The target is a DUF3168 domain-containing protein from Edwardsiella. Its binding site combines a long loop, a histidine in a second loop, and strands that carry both hydrophobic and polar side chains.

Target sequence: MIELAIKTSLERITGMAVYPLLLPPDVMTGITYQRISDPAIETGLVRTRLVEGRFQVTFYVVDMFTRLVTMDRDVWSVWQGIVHSSLEGYDVQFIERAGLQDGQEILNNGSIVYSRRRDYLITFSE

Starting design, a helical minibinder of 69 residues: SEKEKLKQYKIVFNNFVSALKMSDGDRKEFYSLIKNAKSIEDMSPIFNKLIEFMTLKEFKAFVKAINQV

A model of the two together, with the target as the first chain:
Amino acid sequence: MIELAIKTSLERITGMAVYPLLLPPDVMTGITYQRISDPAIETGLVRTRLVEGRFQVTFYVVDMFTRLVTMDRDVWSVWQGIVHSSLEGYDVQFIERAGLQDGQEILNNGSIVYSRRRDYLITFSE
Amino acid sequence: SEKEKLKQYKIVFNNFVSALKMSDGDRKEFYSLIKNAKSIEDMSPIFNKLIEFMTLKEFKAFVKAINQV
């Protein structure tokens, strides 16, 4: 399951806790991941099993916005080198970086939770 | 017809094999595999092997060319 490989890779690269979909209650820092879509790559050929999955990765930090930029850079520095290769033991053909959306939320104590959402297009066999 | 589609797939595959970066041995092997394919179904394992020699740009061009068959 490619999601486990994504989670493991993100943990290894960033040192952050990584969760599916949402941060747990009262957790303000970490990384989430979510599969958004996984359309088959249309070829007219049978049984290629090749899909282009869109995975959304969101980084969350308190106050130190530059840590989002660093984590985003560090993940891409590793993932851009994964071409016809293995992502934590899972075979992958290509990874593209797409969509970027930053956000913020001001907490009652005046601290700011910054978020960065990054889309990745991963070509793999399902 | 399926026979005509197979012929068109072979043309597309051979064009990409000729242009992709690979060893002479690998190129010879792909030409042999493509020549010996007897059905569209036989092309699928060749596709899976051939894409491993492609950049993302080449892969997108290849998929586009295949979809026009």

All structures and changes in binding described here are computed predictions, with nothing measured in the lab. Each mutant is made from the incumbent, the best design so far, and substitutions always refer to the binder.

As a result of S44I/T55Y, predicted affinity falls sharply. Ser44, in binder helix 3, hydrogen bonds to the backbone of target Val46, whereas isoleucine has no hydroxyl and rests against target Arg47. Binder loop position 55 only grazes target Phe94 before and after, so the lost hydroxyl is the likelier cause.

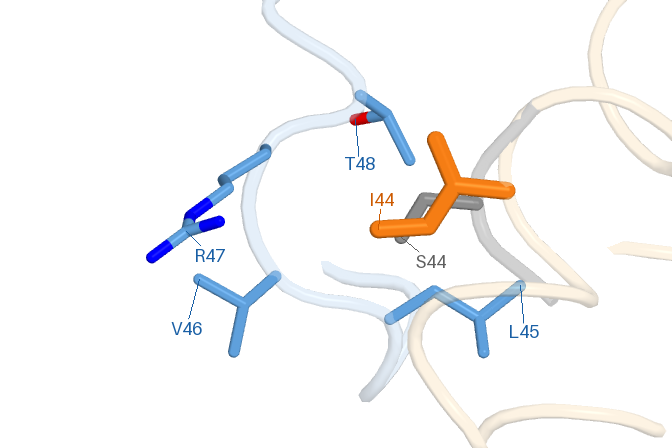
S44I beside target Val46 and Arg47, with the old side chain in gray, the new one in orange and target residues in blue. The close-ups each come from a single predicted structure, whose polar contacts are dashed; some don't hold up in repeat predictions, and the text doesn't count them.

With I51T/L56Q, the design likely ranks far below the incumbent. Ile51 in binder helix 3 lies against target Leu50 and Gln93 and bonds through its backbone to target His84, and threonine loses these contacts. In binder helix 4, Gln56 keeps leucine's contact with target Phe94 and hydrogen bonds to Glu96. Reduced hydrophobic burial at either position could be responsible.

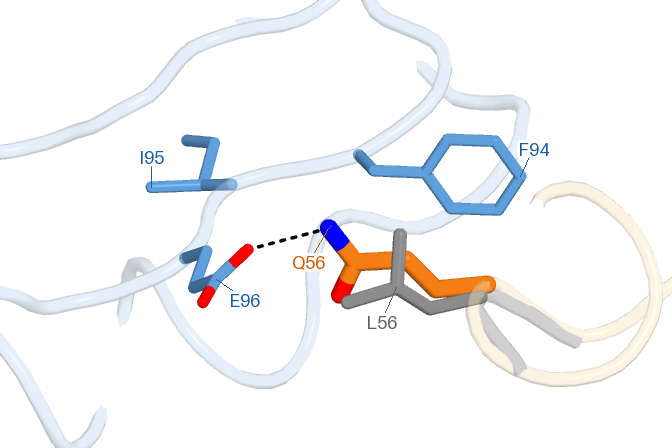
L56Q with target Phe94, Ile95 and Glu96.

E41F/F59M leaves the modelled hold on the target looser. Position 41 in binder helix 3 meets target Val46 with either side chain. Phe59 in binder helix 4 spans target Ile41, Leu50, Phe94 and Thr123, while methionine reaches only Ile41 and Phe94, which suggests that it underfills this largely hydrophobic patch.

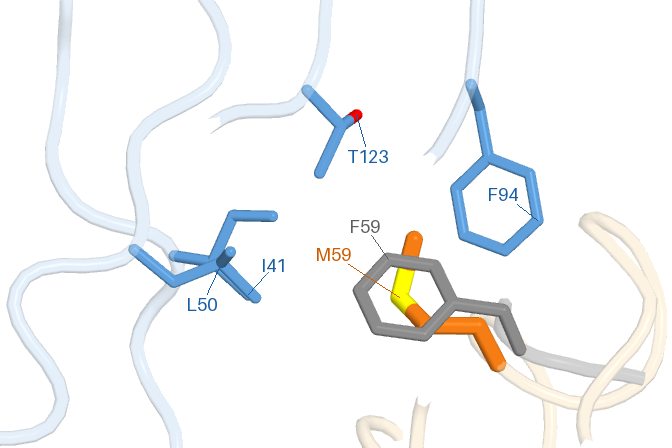
F59M among target Ile41, Leu50, Phe94 and Thr123.

Within the binder, Y9F/E41H does not appreciably alter predicted affinity, and the starting design stays. In helix 1, Phe9 gives up tyrosine's hydrogen bond to the backbone of target Thr43 but lies against target Gly44 and Leu45. Binder His41 still touches target Val46. That tyrosine bond appears dispensable.

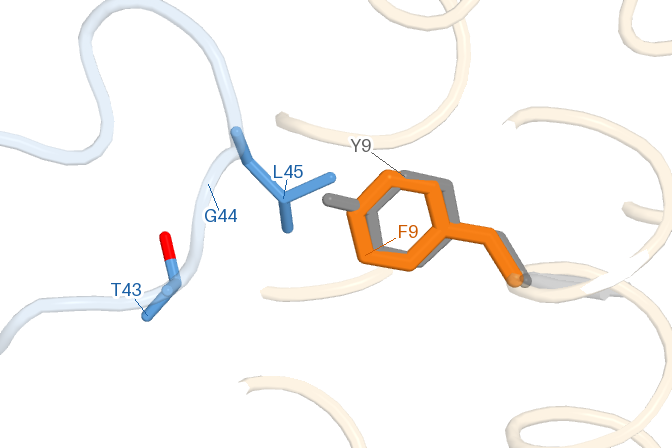
Y9F next to target Thr43, Gly44 and Leu45.

As a result of I51L/F59K, computed affinity drops steeply. The binder cannot be placed reliably on the target, so there are no new contacts to interpret. A charged lysine would plausibly be costly in the patch that binder Phe59 occupies, although the change at position 51 may contribute.

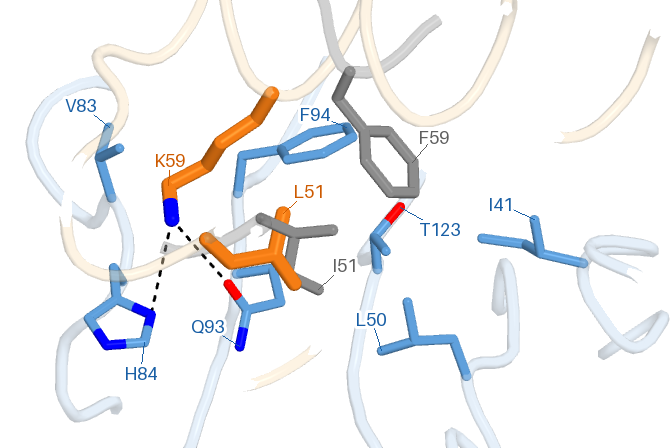
F59K and I51L with target residues including Leu50, His84, Gln93 and Phe94.

With S44T/I66L, the design is predicted to rank above the incumbent, and both substitutions are carried forward. Binder Thr44 keeps the hydrogen bond to the backbone of target Val46 and adds contact with target Thr48, as suits a side chain with both a hydroxyl and a methyl. Leu66 in binder helix 4 sits on target Thr43, as isoleucine does. Binder Tyr9 also moves its bond to the backbone of target Gly44, and binder Phe13 reaches target Leu45. Either substitution could supply the gain.

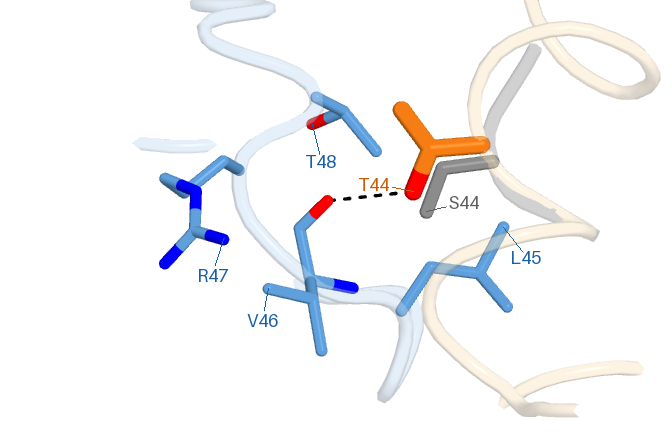
S44T along the target loop from Leu45 to Thr48.

M43A/L56Y leaves the expected hold about as it was, and neither substitution is kept. Position 43 in binder helix 3 only brushes target Leu45 in both forms. Binder Tyr56 retains contact with target Phe94 and Glu96 and hydrogen bonds to target Glu52, but binder Lys60 loses its salt bridge to target Glu96 and binder Phe13 leaves target Leu45. Gains and losses may cancel.

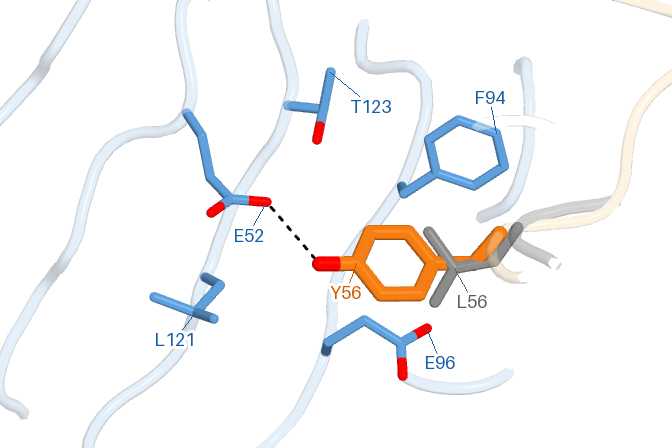
L56Y with target Glu52, Phe94 and Glu96.

Within the binder, Y9L/E52R increases predicted affinity, and this mutant becomes the incumbent. Glu52 in binder helix 3 scarcely reaches the target. Arginine lies against target His84, hydrogen bonds to its backbone and forms a salt bridge with target Asp91, so a long, positive side chain seems well matched here. Binder Leu9 trades tyrosine's contacts with target Gly44 and Leu45 for Val46, and the bond from binder Thr44 shifts to the backbone of target Arg47. Arginine offers the clearer explanation, though it is not tested alone.

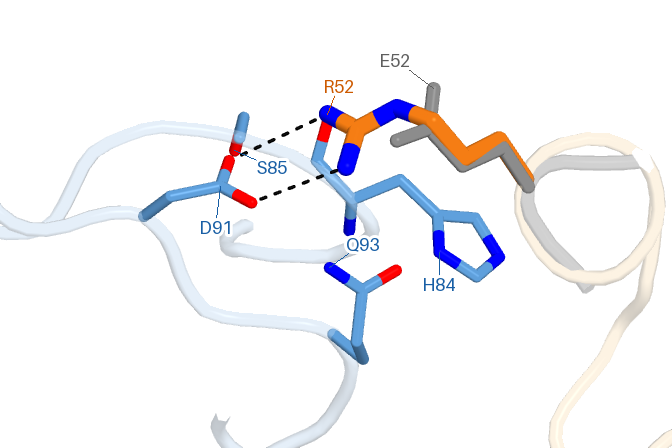
E52R with target His84, Ser85, Asp91 and Gln93.

As a result of I51V/F59W, modelled affinity decreases greatly. Binder Val51 keeps the backbone bond to target His84 but no longer reaches Gln93. Binder Trp59 touches the same four target residues as phenylalanine, so the contacts hardly explain so large a drop. The bulkier ring may fit poorly, or the shorter valine may cost more than it appears to.

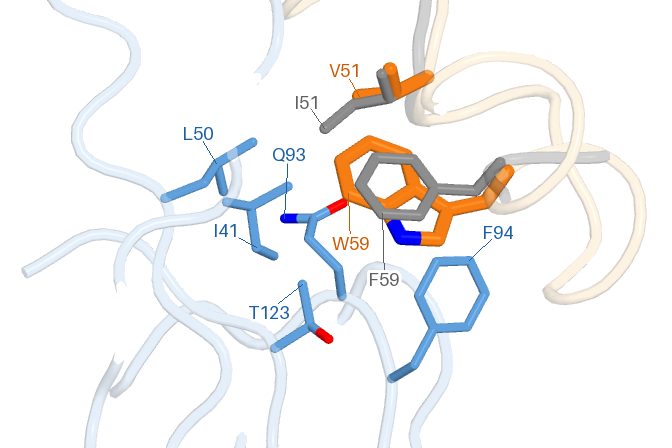
F59W and I51V with target Ile41, Leu50, Gln93, Phe94 and Thr123.

With F13L/F59I, the design is expected to bind far more weakly than the incumbent. In binder helix 1, Leu13 loses phenylalanine's contact with target Val46, while binder Ile59 keeps only target Phe94 of its four partners. Both side chains remain hydrophobic, which suggests that reach and shape matter too.

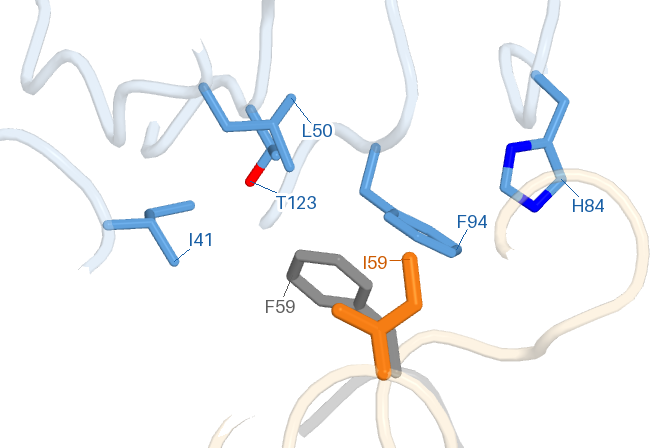
F59I among target Ile41, Leu50, Phe94 and Thr123.

T44I/R52I loosens the predicted hold on the target. Binder Ile44 cannot make threonine's bond to the backbone of target Arg47 and only skims the loop. Binder Ile52 still touches target His84 and bonds to it through its own backbone, but the salt bridge to target Asp91 is gone. Either lost polar interaction could account for the decline.

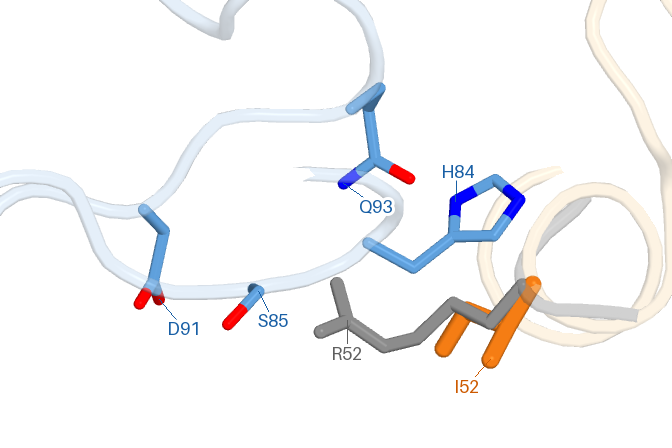
R52I near target His84, Asp91 and Gln93.

Within the binder, R52N/T55Y lowers computed affinity. The short, neutral Asn52 makes only glancing contact with target His84 and Gln93, losing arginine's hydrogen bond and salt bridge. Binder Tyr55 again stays at the fringe of target Phe94, so the contacts point toward position 52.

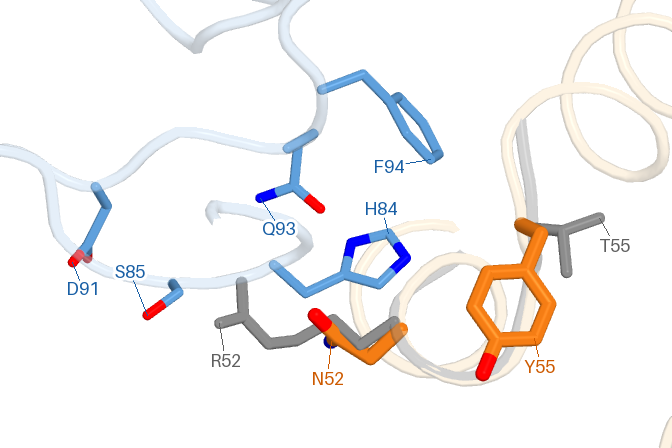
R52N and T55Y with target His84, Asp91, Gln93 and Phe94.

As a result of R52Y/F59L, predicted affinity decreases. Binder Tyr52 lies against target His84 and Gln93 and hydrogen bonds to the latter, but has no charge to pair with Asp91. Binder Leu59 retains only target Phe94. The new contacts apparently do not make up for losing both the salt bridge and the ring at position 59.

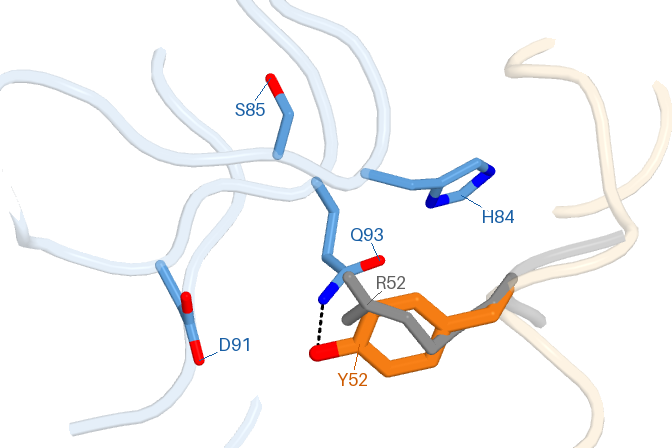
R52Y beside target His84, Asp91 and Gln93.

With T44M/V69P, the design likely falls below the incumbent as a binder. Its Met44 leans on target Val46 and Arg47 without a hydrogen bond, and its Ile40 loses contact with target Leu45. At the binder's C-terminus, proline removes only a faint contact with that leucine. This fits a preference for a small hydroxyl side chain at position 44.

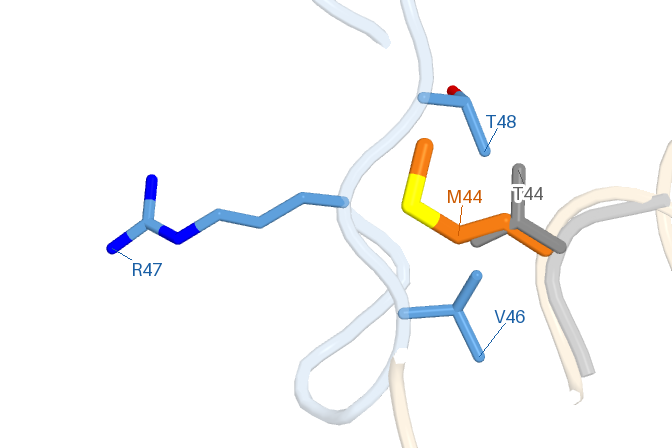
T44M with target Val46, Arg47 and Thr48.

L9F/I40V leaves the modelled hold essentially unchanged, and the incumbent stays. Binder Phe9 contacts target Gly44 and Leu45 in place of Val46, and Val40 in binder helix 3 still meets Leu45. The bond from binder Thr44 returns to the backbone of target Val46. The target loop seems to accept more than one packing arrangement.

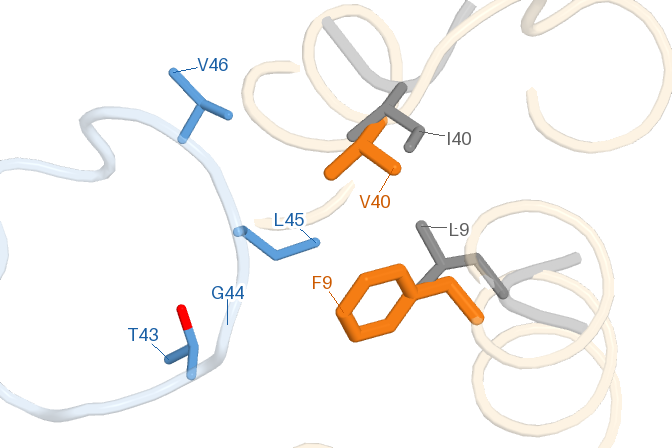
L9F and I40V along the target loop from Thr43 to Val46.

Within the binder, K5R/N15K has little effect on expected affinity and is not kept. In helix 1, Arg5 exchanges lysine's contact with target Leu45 for packing against target Gly44 and a hydrogen bond to its backbone, apparently an even trade. Binder position 15 has no persistent target contact with either residue.

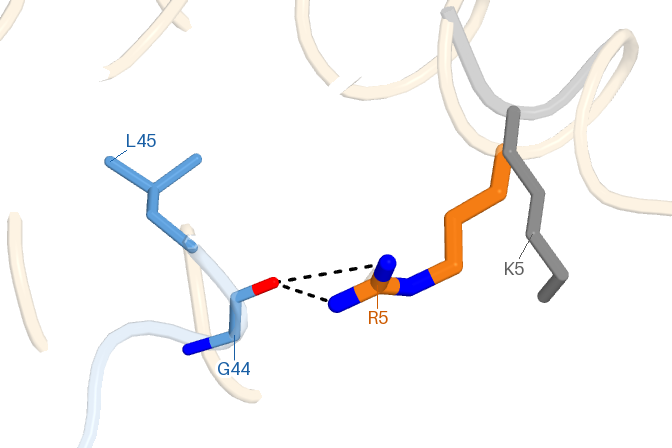
K5R beside target Gly44 and Leu45.

After K5Q/F53Y, predicted affinity holds, and the incumbent is unchanged. Binder Gln5 rests on target Leu45 as lysine does, so the charge there seems unnecessary. In binder helix 3, Tyr53 gives up only a marginal contact with target His84.

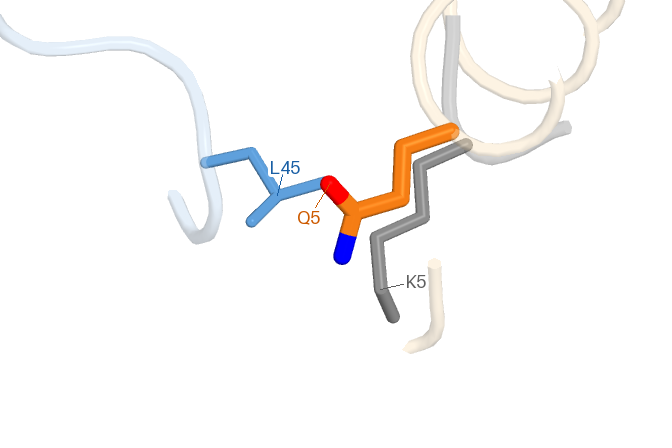
K5Q beside target Leu45.

The best design overall carries Y9L/S44T/E52R/I66L and is predicted to bind far better than the starting design, with a confidently modelled interface.

Final sequence: SEKEKLKQLKIVFNNFVSALKMSDGDRKEFYSLIKNAKSIEDMTPIFNKLIRFMTLKEFKAFVKALNQV

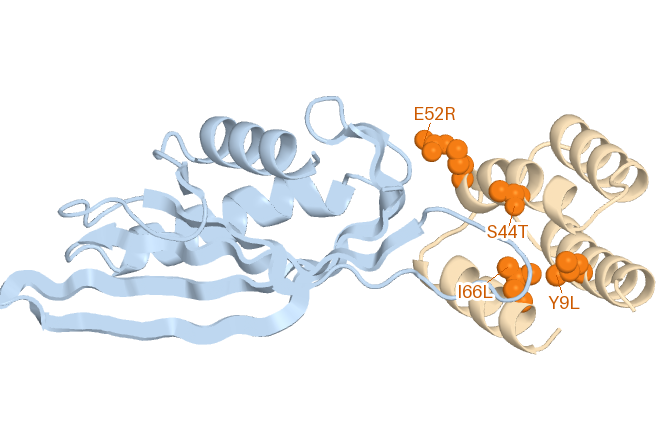
The final complex, with the target in pale blue, the binder in pale orange and the Y9L/S44T/E52R/I66L side chains as orange spheres.

Because every mutant pairs two substitutions, preferences at single positions are inferences. The predictions favor a hydrophobic center in which binder Phe59 covers target Ile41, Leu50, Phe94 and Thr123, and binder Ile51 meets target Gln93. Binder Phe47 and Val63, which are never varied, extend this surface along with Leu56 and Leu66. Around that center, the predictions favor a small hydroxyl side chain at binder position 44, such as threonine, to bond to the target loop's backbone, and arginine at binder position 52 to engage target His84 and Asp91. Binder positions 5, 9 and 40 tolerate the moderate changes tried.

The changes to avoid, by these predictions, are replacing binder Phe59 with an aliphatic, charged or larger side chain, shortening Ile51, putting a nonpolar residue at position 44, and giving up the long, positive side chain at position 52.